# Designing a nanobody against succinyl-CoA synthetase subunit alpha

The target is succinyl-CoA synthetase subunit alpha from DPANN group archaea, or possibly one domain of it.

Target sequence: MITSYANYEWFLKEDLSKYAGKWLAIIDKKIIASSDTAEKAILEAKTKFPNKRPFITKVRDKLSIL

Starting nanobody, numbered sequentially along the chain: QVQLVESGGGLVQAGGSLRLSCAASGFTSNDLFFHWYRQAPGKEREWVAAISRSSGSTHYADSVKGRFTISRDNAKNTVYLQMNSLKPEDTAVYYCNVVDLSGGPVFPEYWGQGTQVTVSS

In silico complex, binder last:
């Protein structure tokens, strides 16, 4: 299964600037959770979709772009 | 080699109690997010409870709040699920799951083999 890789490639191509500094949970190329911590994003994904493996990542803060 | 081993399942009368254990070994990180899941015959797996090894934060599904308590023993790298006031609807295979938060951006996830809980009326 390369689902995590597909979600990662999708994440890299999307304009997600409105989520700057947020942790995301991504399943099937959709953002299913946005939170201030990885734990909260993971928890939301697991409660909503217990049979799927989410891709969890943090959107870079605008300040870190520099 | 990373390993999760559940224990403590069995047969119990409705209203009774059981304590499940999940012993984790082979992890090099202390930043582990433990989860309990369960799957009843013919049903989809459902999430039950979670505890962060580092922060100790606990979370529960609505169906088990007030009856189940998740806890940890960090020295033993073990997580427990105390199940009180058990109902026949709690009958399921219970699985321990760990997300290793040290690994990102793709956090590794591990599953145990499961332990059977059967609640008779």
């Amino acid at each position: 299964m390369i689902t995590s890789y597909a979600n990662y490639e999708w994440f890299l191509k999307e304009d997600l600037s409105k989520y700057a500094g947020k942790w995301l949970a991504i399943i099937d190329k959709k953002i299913i959770a946005s939170s201030d911590t990885a734990e909260k994003a993971i928890l939301e994904a697991k409660t909503k979709f217990p049979n799927k493996r989410p891709f969890i990542t943090k959107v870079r803060d605008k300040l870190s772009i520099l | 080699q990373v390993q999760l081993v559940e224990s403590g399942g069995g047969l119990v009368q409705a209203g009774g109690s059981l304590r499940l254990s999940c012993a984790a070994s082979g992890f090099t990180s202390n930043d582990l997010f433990f989860h309990w899941y369960r799957q009843a015959p013919g049903k989809e797996r459902e999430w039950v409870a979670a505890i962060s090894r580092s922060s100790g934060s606990t979370h529960y599904a609505d169906s088990v709040k007030g009856r189940f308590t998740i806890s940890r023993d960090n020295a033993k790298n073990t997580v427990y699920l105390q199940m009180n006031s058990l109902k026949p609807e709690d009958t399921a295979v219970y699985y321990c799951n760990v997300v290793d938060l040290s690994g990102g951006p793709v956090f590794p996830e591990y599953w145990g083999q499961g332990t059977q809980v059967t609640v008779s009326s």

All structures and outcomes here are computational predictions, not measurements.

1. Substituting Ala50 to Arg in CDR2 and Pro105 to Leu in CDR3 is predicted to be strongly unfavorable for binding. In the starting design, Ala50 grazes the target's Leu43, and Pro105 sits lightly against its Phe55, Ile56 and Thr57. The variant has no reliable bound structure. A long, charged arginine may fit poorly beside a leucine, or losing the rigid proline may loosen the loop.

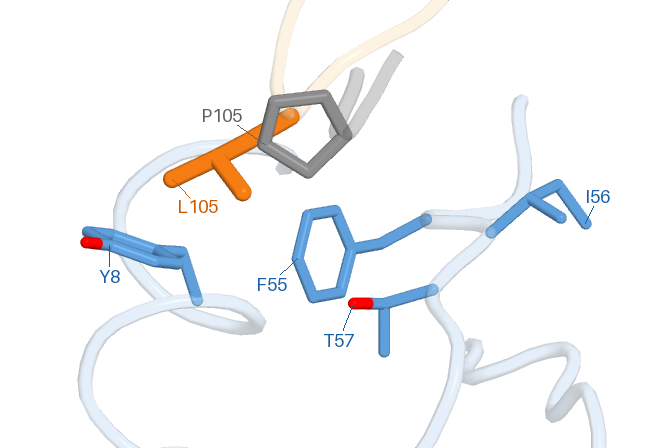
Pro105 to Leu near target Phe55, Ile56 and Thr57, with the variant overlaid on the earlier pose (old side chain gray, new one orange, target residues blue). These views use one predicted model apiece and draw its polar contacts as dashes; the text goes by what most predictions agree on, which may be fewer bonds.

2. The predicted verdict on Phe107 to Leu, in CDR3, is essentially unchanged binding. Phenylalanine fills a hydrophobic patch formed by the target's Trp23, Ala38, Ile42 and Ile56, while the smaller leucine keeps only Trp23. Elsewhere, some contacts are lost, but the binder's His35 and Trp47 gain hydrogen bonds to target Lys46 and Pro50, which may compensate. The starting design remains the current lead.

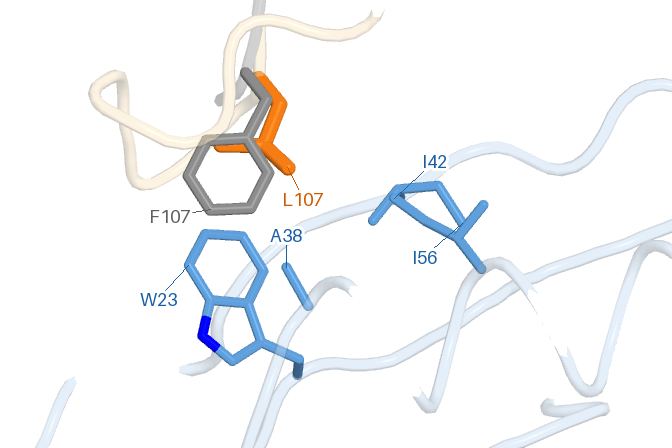
Phe107 to Leu among target Trp23, Ala38, Ile42 and Ile56, with the old binder overlaid on the new pose.

3. Next comes Phe33 to Asn, in CDR1. This binder is predicted to bind more weakly than the current lead. The phenylalanine ring lies across Glu39, Ile42 and Leu43 on the target's helix, and with asparagine the complex cannot be placed with confidence. A small polar side chain probably covers that largely greasy surface less well.

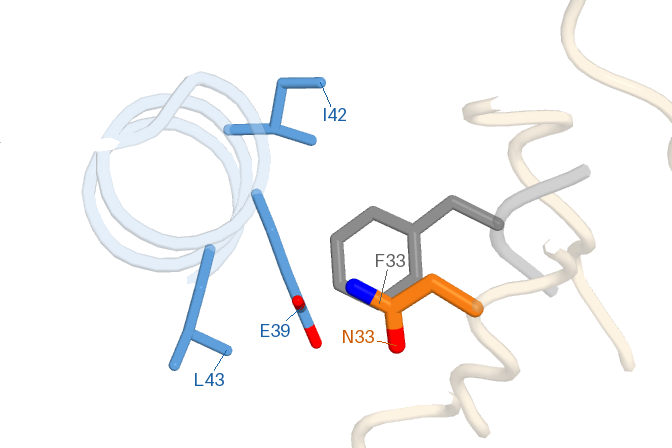
Phe33 to Asn beside target Glu39, Ile42 and Leu43.

4. Ser52 to Leu in CDR2, together with Phe107 to Gly, is predicted to be neutral for binding. Leucine replaces serine's hydrogen bond to target Glu39 with simple packing, and glycine leaves the hydrophobic patch empty. Meanwhile, the binder's Ser57 and His59 pick up hydrogen bonds to Glu39, and its Asp31 no longer sits close to that like charge. These shifts may offset the lost ring, but the lead stays as it is.

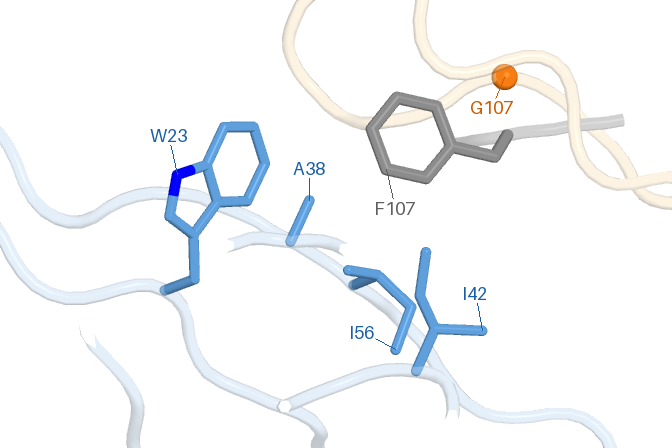
Phe107 to Gly among target Trp23, Ala38, Ile42 and Ile56.

5. For His35 to Glu in CDR1 and Pro108 to Glu in CDR3, the computed verdict is reduced binding. His35 rests against the target's Lys46, while Pro108 has no lasting contact, and the variant yields no dependable pose. Glutamate might seem a natural partner for lysine, but the binder's Glu109 already forms a salt bridge there. Crowded negative charges or a less rigid loop could explain the drop.

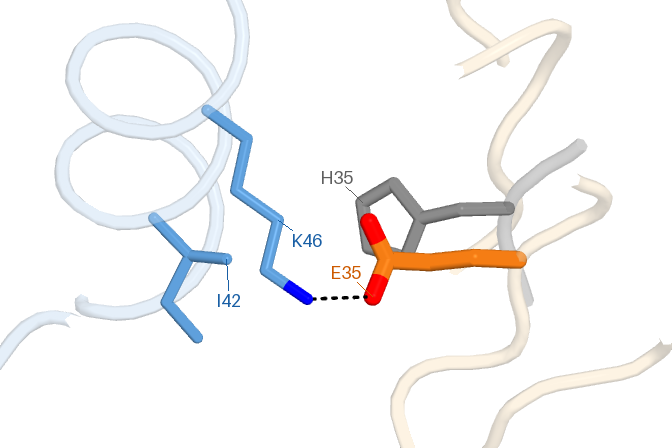
His35 to Glu near target Ile42 and Lys46.

6. This step combines Phe33 to Asn with two CDR3 substitutions, Asn97 to Asp and Leu101 to Ile. The binder is expected to bind much more weakly than the current lead. The original residues cover the target's helix, hydrogen bond to its Lys46 and lean on its Glu39, respectively, and no trustworthy arrangement emerges without them. The drop exceeds that of Asn33 alone, so one or both CDR3 changes probably add to it.

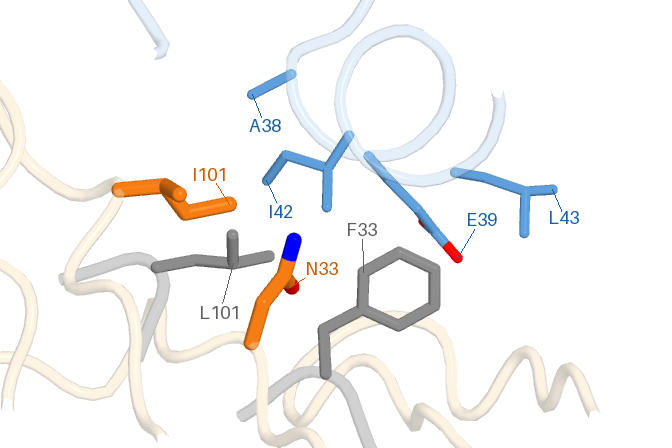
Phe33 to Asn and Leu101 to Ile near target Ala38, Glu39, Ile42 and Leu43.

7. Phe33 to Asn, now paired with Val106 to Gln in CDR3, is neutral for predicted binding. Asn33 gives up the target's Ile42 and Leu43 but hydrogen bonds to its Glu39. Gln106 trades valine's contact with target Phe55 for a backbone hydrogen bond to Arg53. Since Asn33 alone scores worse, Gln106 appears to compensate, so a ring at position 33 is not indispensable. Neither substitution is carried forward.

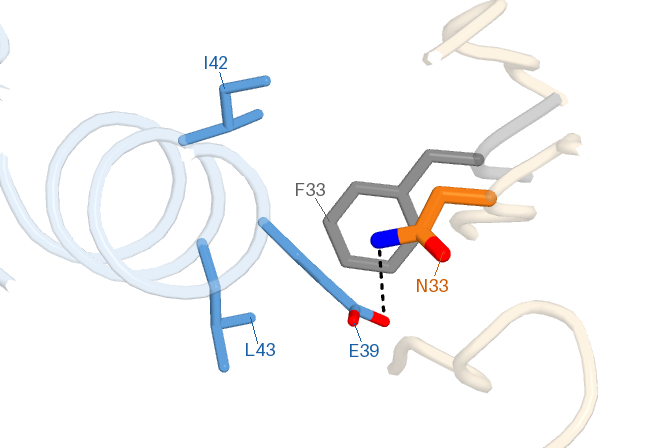
Phe33 to Asn alongside target Glu39, Ile42 and Leu43.

8. The modelled verdict on Asn97 to Leu is unchanged binding. Leucine cannot reproduce asparagine's hydrogen bond to target Lys46 and only brushes it. The binder's Tyr37 also loses its bond to that lysine, while Glu109 gains contact with target Arg53. These hydrogen bonds seem dispensable here, perhaps because the salt bridge remains. The lead keeps Asn97.

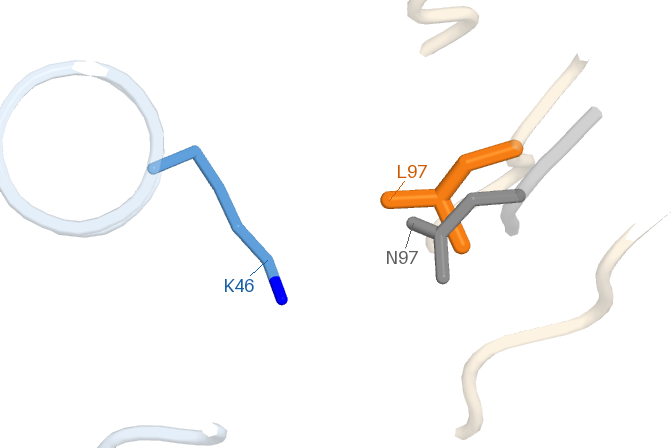
Asn97 to Leu beside target Lys46.

9. Here CDR3 takes Val106 to Ile, Phe107 to Gly and Glu109 to Gly. Predicted binding is weaker than that of the current lead. The old residues meet the target's Phe55, hydrophobic patch and Lys46, respectively, and the new pose is uncertain. Gly107 is tolerated in step 4, so suspicion falls on the missing salt bridge or the flexibility of two glycines, though nothing isolates either.

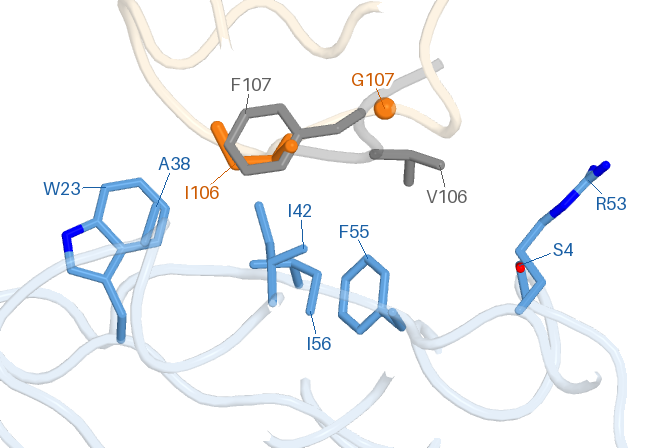
Val106 to Ile and Phe107 to Gly near target Trp23, Ile42, Phe55 and Ile56.

10. Ala50 to Asp with Leu101 to His is computed to be unfavorable for binding. Ala50 lies at the edge of target Leu43 and Leu101 against target Glu39, but the variant does not settle convincingly on the target. As in step 1, a charge at position 50 may be unwelcome beside a leucine, although both cases include a second substitution.

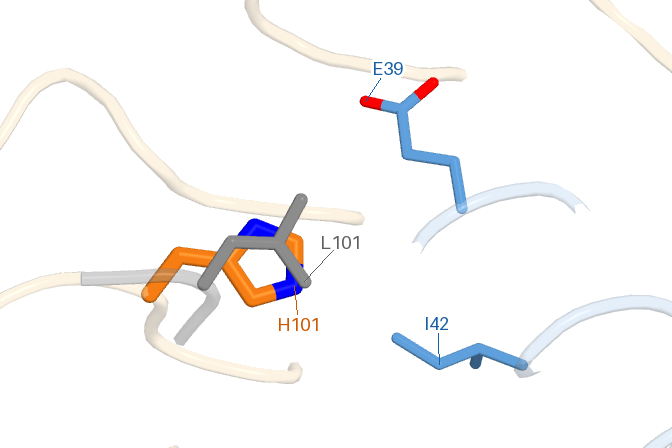
Leu101 to His near target Glu39 and Ile42, with the variant overlaid on the earlier pose.

11. The verdict on Phe33 to Tyr plus Phe107 to Leu is improved predicted binding. Tyr33 keeps a ring against the target's Glu39 and Ile42, though it loses Leu43. Leu107 touches target Trp23 and Ile56 and forms a hydrogen bond to Ile56 through their backbones. The binder's Pro105 adds backbone hydrogen bonds to Thr57 and Lys58, so CDR3 now runs along the target's strand. Leu107 alone is neutral, which points to Tyr33 or the pairing. This design becomes the current lead.

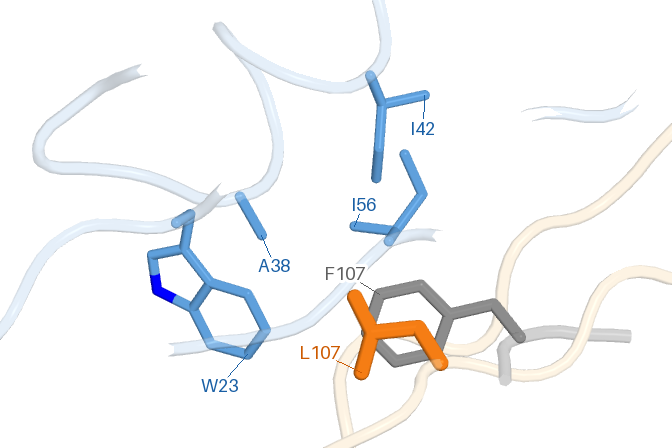
Phe107 to Leu near target Trp23, Ala38, Ile42 and Ile56.

12. The next variant carries Ser54 to Phe and His59 to Leu in CDR2, plus Leu107 to Ile. It is predicted to bind far more weakly than the current lead, and its placement is unreliable. In the lead, Ser54 skims target Glu39, His59 rests on Leu43 and Leu107 pairs with the strand. A bulky ring, the lost histidine or isoleucine's branching close to the backbone could each be responsible.

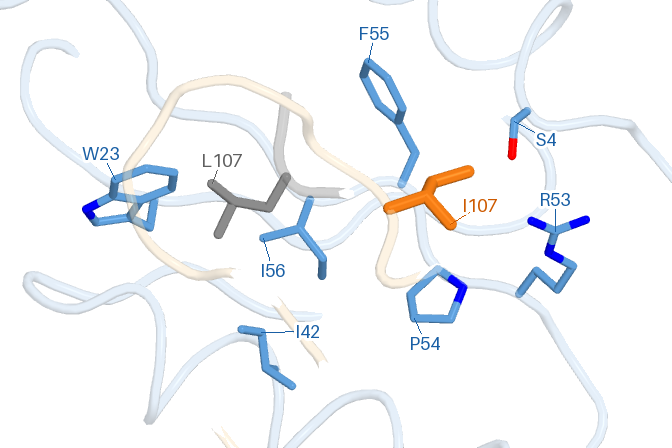
Leu107 to Ile near target Trp23, Phe55 and Ile56, with the variant overlaid on the earlier pose.

13. Returning Tyr33 to Phe while changing Val99 to Ile in CDR3 is unfavorable for predicted binding. Locally, little seems lost: Phe33 regains target Leu43, and Ile99 meets Ile42 as valine does. Farther away, the binder's framework residues Glu44 and Arg45 lose hydrogen bonds to target Asn51, and Tyr37 leaves Pro50, although Trp47 gains a backbone bond there. The binder may have shifted, but either substitution could be the cause.

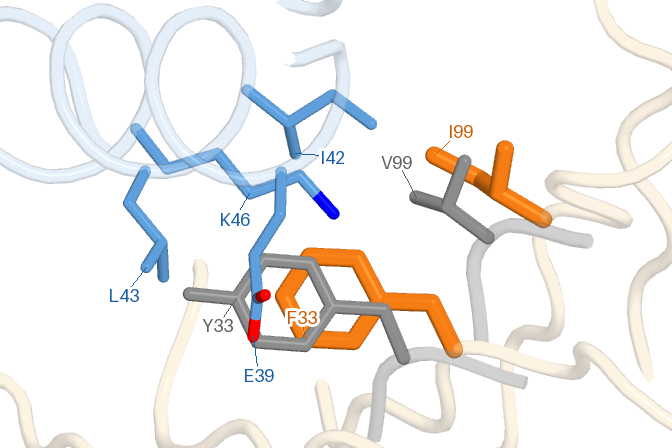
Tyr33 to Phe and Val99 to Ile near target Glu39, Ile42, Leu43 and Lys46.

14. For Tyr33 to Ile, the predicted verdict is sharply reduced binding. Tyrosine spans the target's Glu39 and Ile42, whereas isoleucine leaves no credible bound model. Hydrophobicity alone is evidently not enough. Isoleucine offers neither a flat ring nor the polar group that lets asparagine engage Glu39 in step 7.

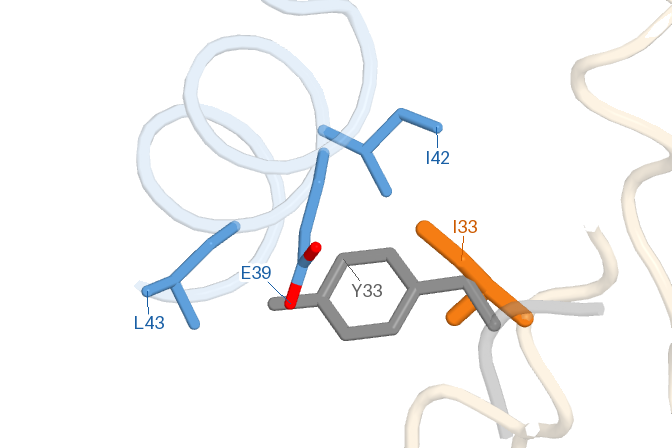
Tyr33 to Ile beside target Glu39, Ile42 and Leu43.

15. Ser55 to Tyr in CDR2 arrives with Val99 to Leu. This binder is expected to bind much more weakly than the current lead. Ser55 hydrogen bonds to target Glu39 and Val99 nestles against Ile42, while the variant's contacts cannot be established. Both replacements are larger, so crowding is plausible. Enlarging position 99 also accompanies the decline in step 13.

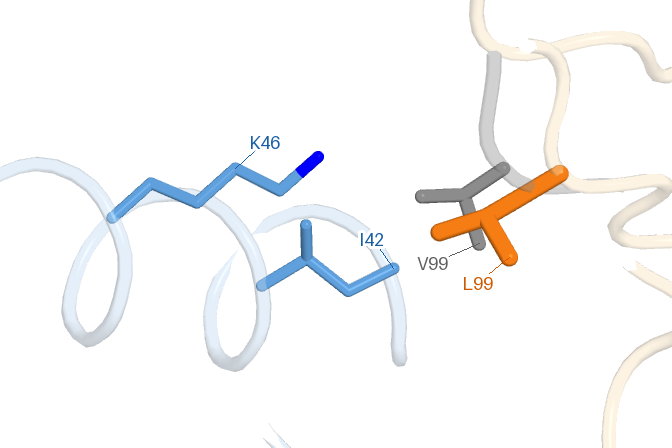
Val99 to Leu near target Ile42 and Lys46.

16. Val106 to His is predicted to be favorable for binding. Valine reaches only the target's Phe55, while histidine also meets Tyr8 and Phe11 and hydrogen bonds to Thr57. A flat ring with polar nitrogens suits aromatic residues bordered by a hydroxyl group. As the only substitution, His106 earns the credit, and it joins the current lead.

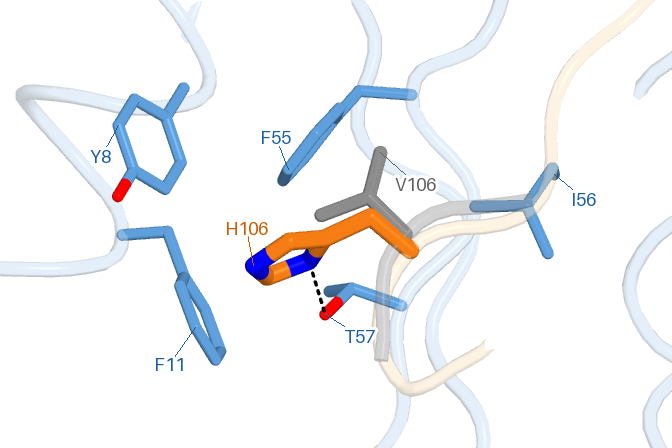
Val106 to His among target Tyr8, Phe11, Phe55 and Thr57.

17. The computed verdict on Ser52 to Tyr, Ser54 to Thr and Glu109 to Asp is improved binding. Tyr52 lies against target Glu39 in place of serine's hydrogen bond, and Thr54 makes no persistent contact. The shorter Asp109 keeps the salt bridge to target Lys46 and adds one to Arg53. The binder's Ser55 loses its bond to Glu39, but Leu101 moves onto target Ala38 and Ile42, and Tyr33 reaches Leu43. Better charge pairing and packing may both contribute, and all three substitutions enter the lead.

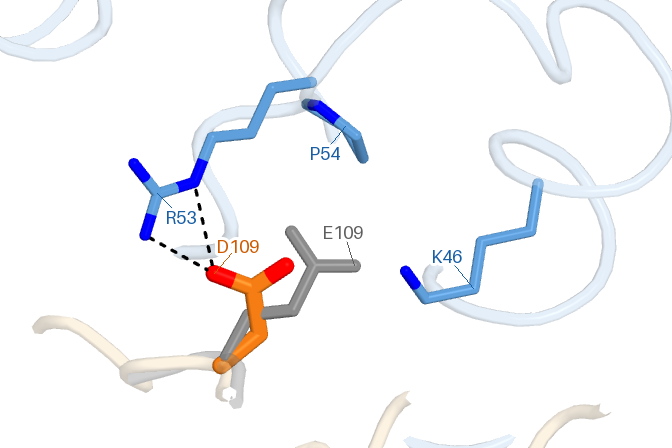
Glu109 to Asp near target Lys46 and Arg53.

18. This step tests His59 to Met. The binder is predicted to bind far more weakly than the current lead. Histidine rests against target Leu43, and with methionine no firm pose is found. That contact alone does not explain the drop, since methionine usually suits a leucine neighbor. The ring's shape or polarity may matter, which would also fit step 12.

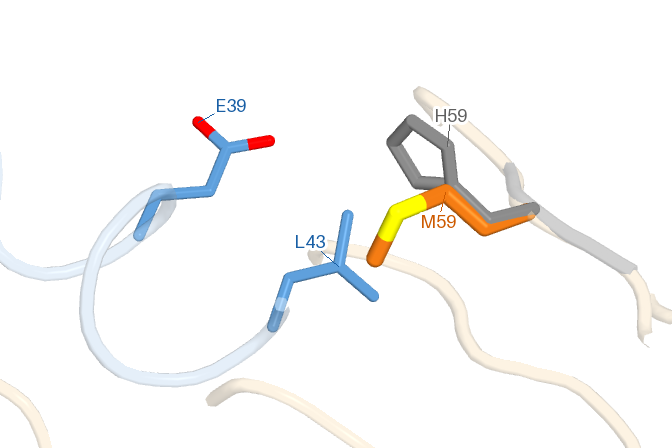
His59 to Met near target Glu39 and Leu43, with the variant overlaid on the earlier pose.

The best design is the one from step 17, carrying Tyr33, Tyr52, Thr54, His106, Leu107 and Asp109. It is predicted to bind far better than the start, with moderate confidence in the modelled interface.

Final sequence: QVQLVESGGGLVQAGGSLRLSCAASGFTSNDLYFHWYRQAPGKEREWVAAIYRTSGSTHYADSVKGRFTISRDNAKNTVYLQMNSLKPEDTAVYYCNVVDLSGGPHLPDYWGQGTQVTVSS

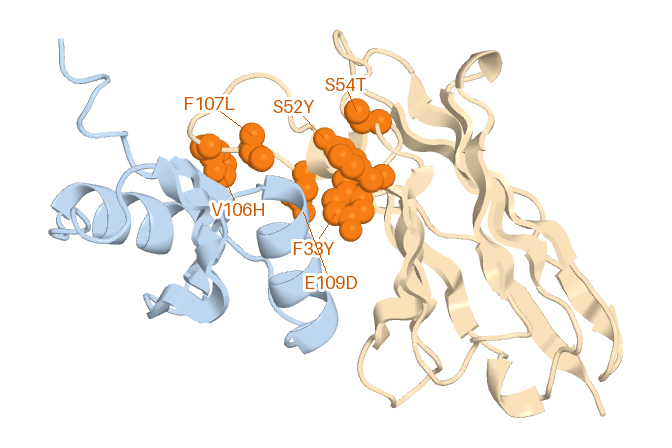
The final complex, with the target pale blue, the binder pale orange and side chains that differ from the start as orange spheres.

Against the target's helix, from Ala38 to Leu43, the predictions favor rings and compact hydrophobic side chains: tyrosines at binder positions 33 and 52, His59, Val99 and Leu101. Along its strand, they favor backbone pairing through the binder's Pro105 and Leu107, with His106 against target Phe55. The target's Lys46 and Arg53 are well matched by an acid at binder position 109. Framework residues Tyr37, Glu44, Arg45 and Trp47 complete the interface along the helix end and the target's Pro50 and Asn51.

The clearest changes to avoid, according to the predictions, are isoleucine at binder position 33, asparagine there on its own, and methionine at 59. Charges at 50, extra acids at 35 or 97, larger side chains at 99 and glycine at 109 also accompany weaker predicted binding, but only in combination with other substitutions.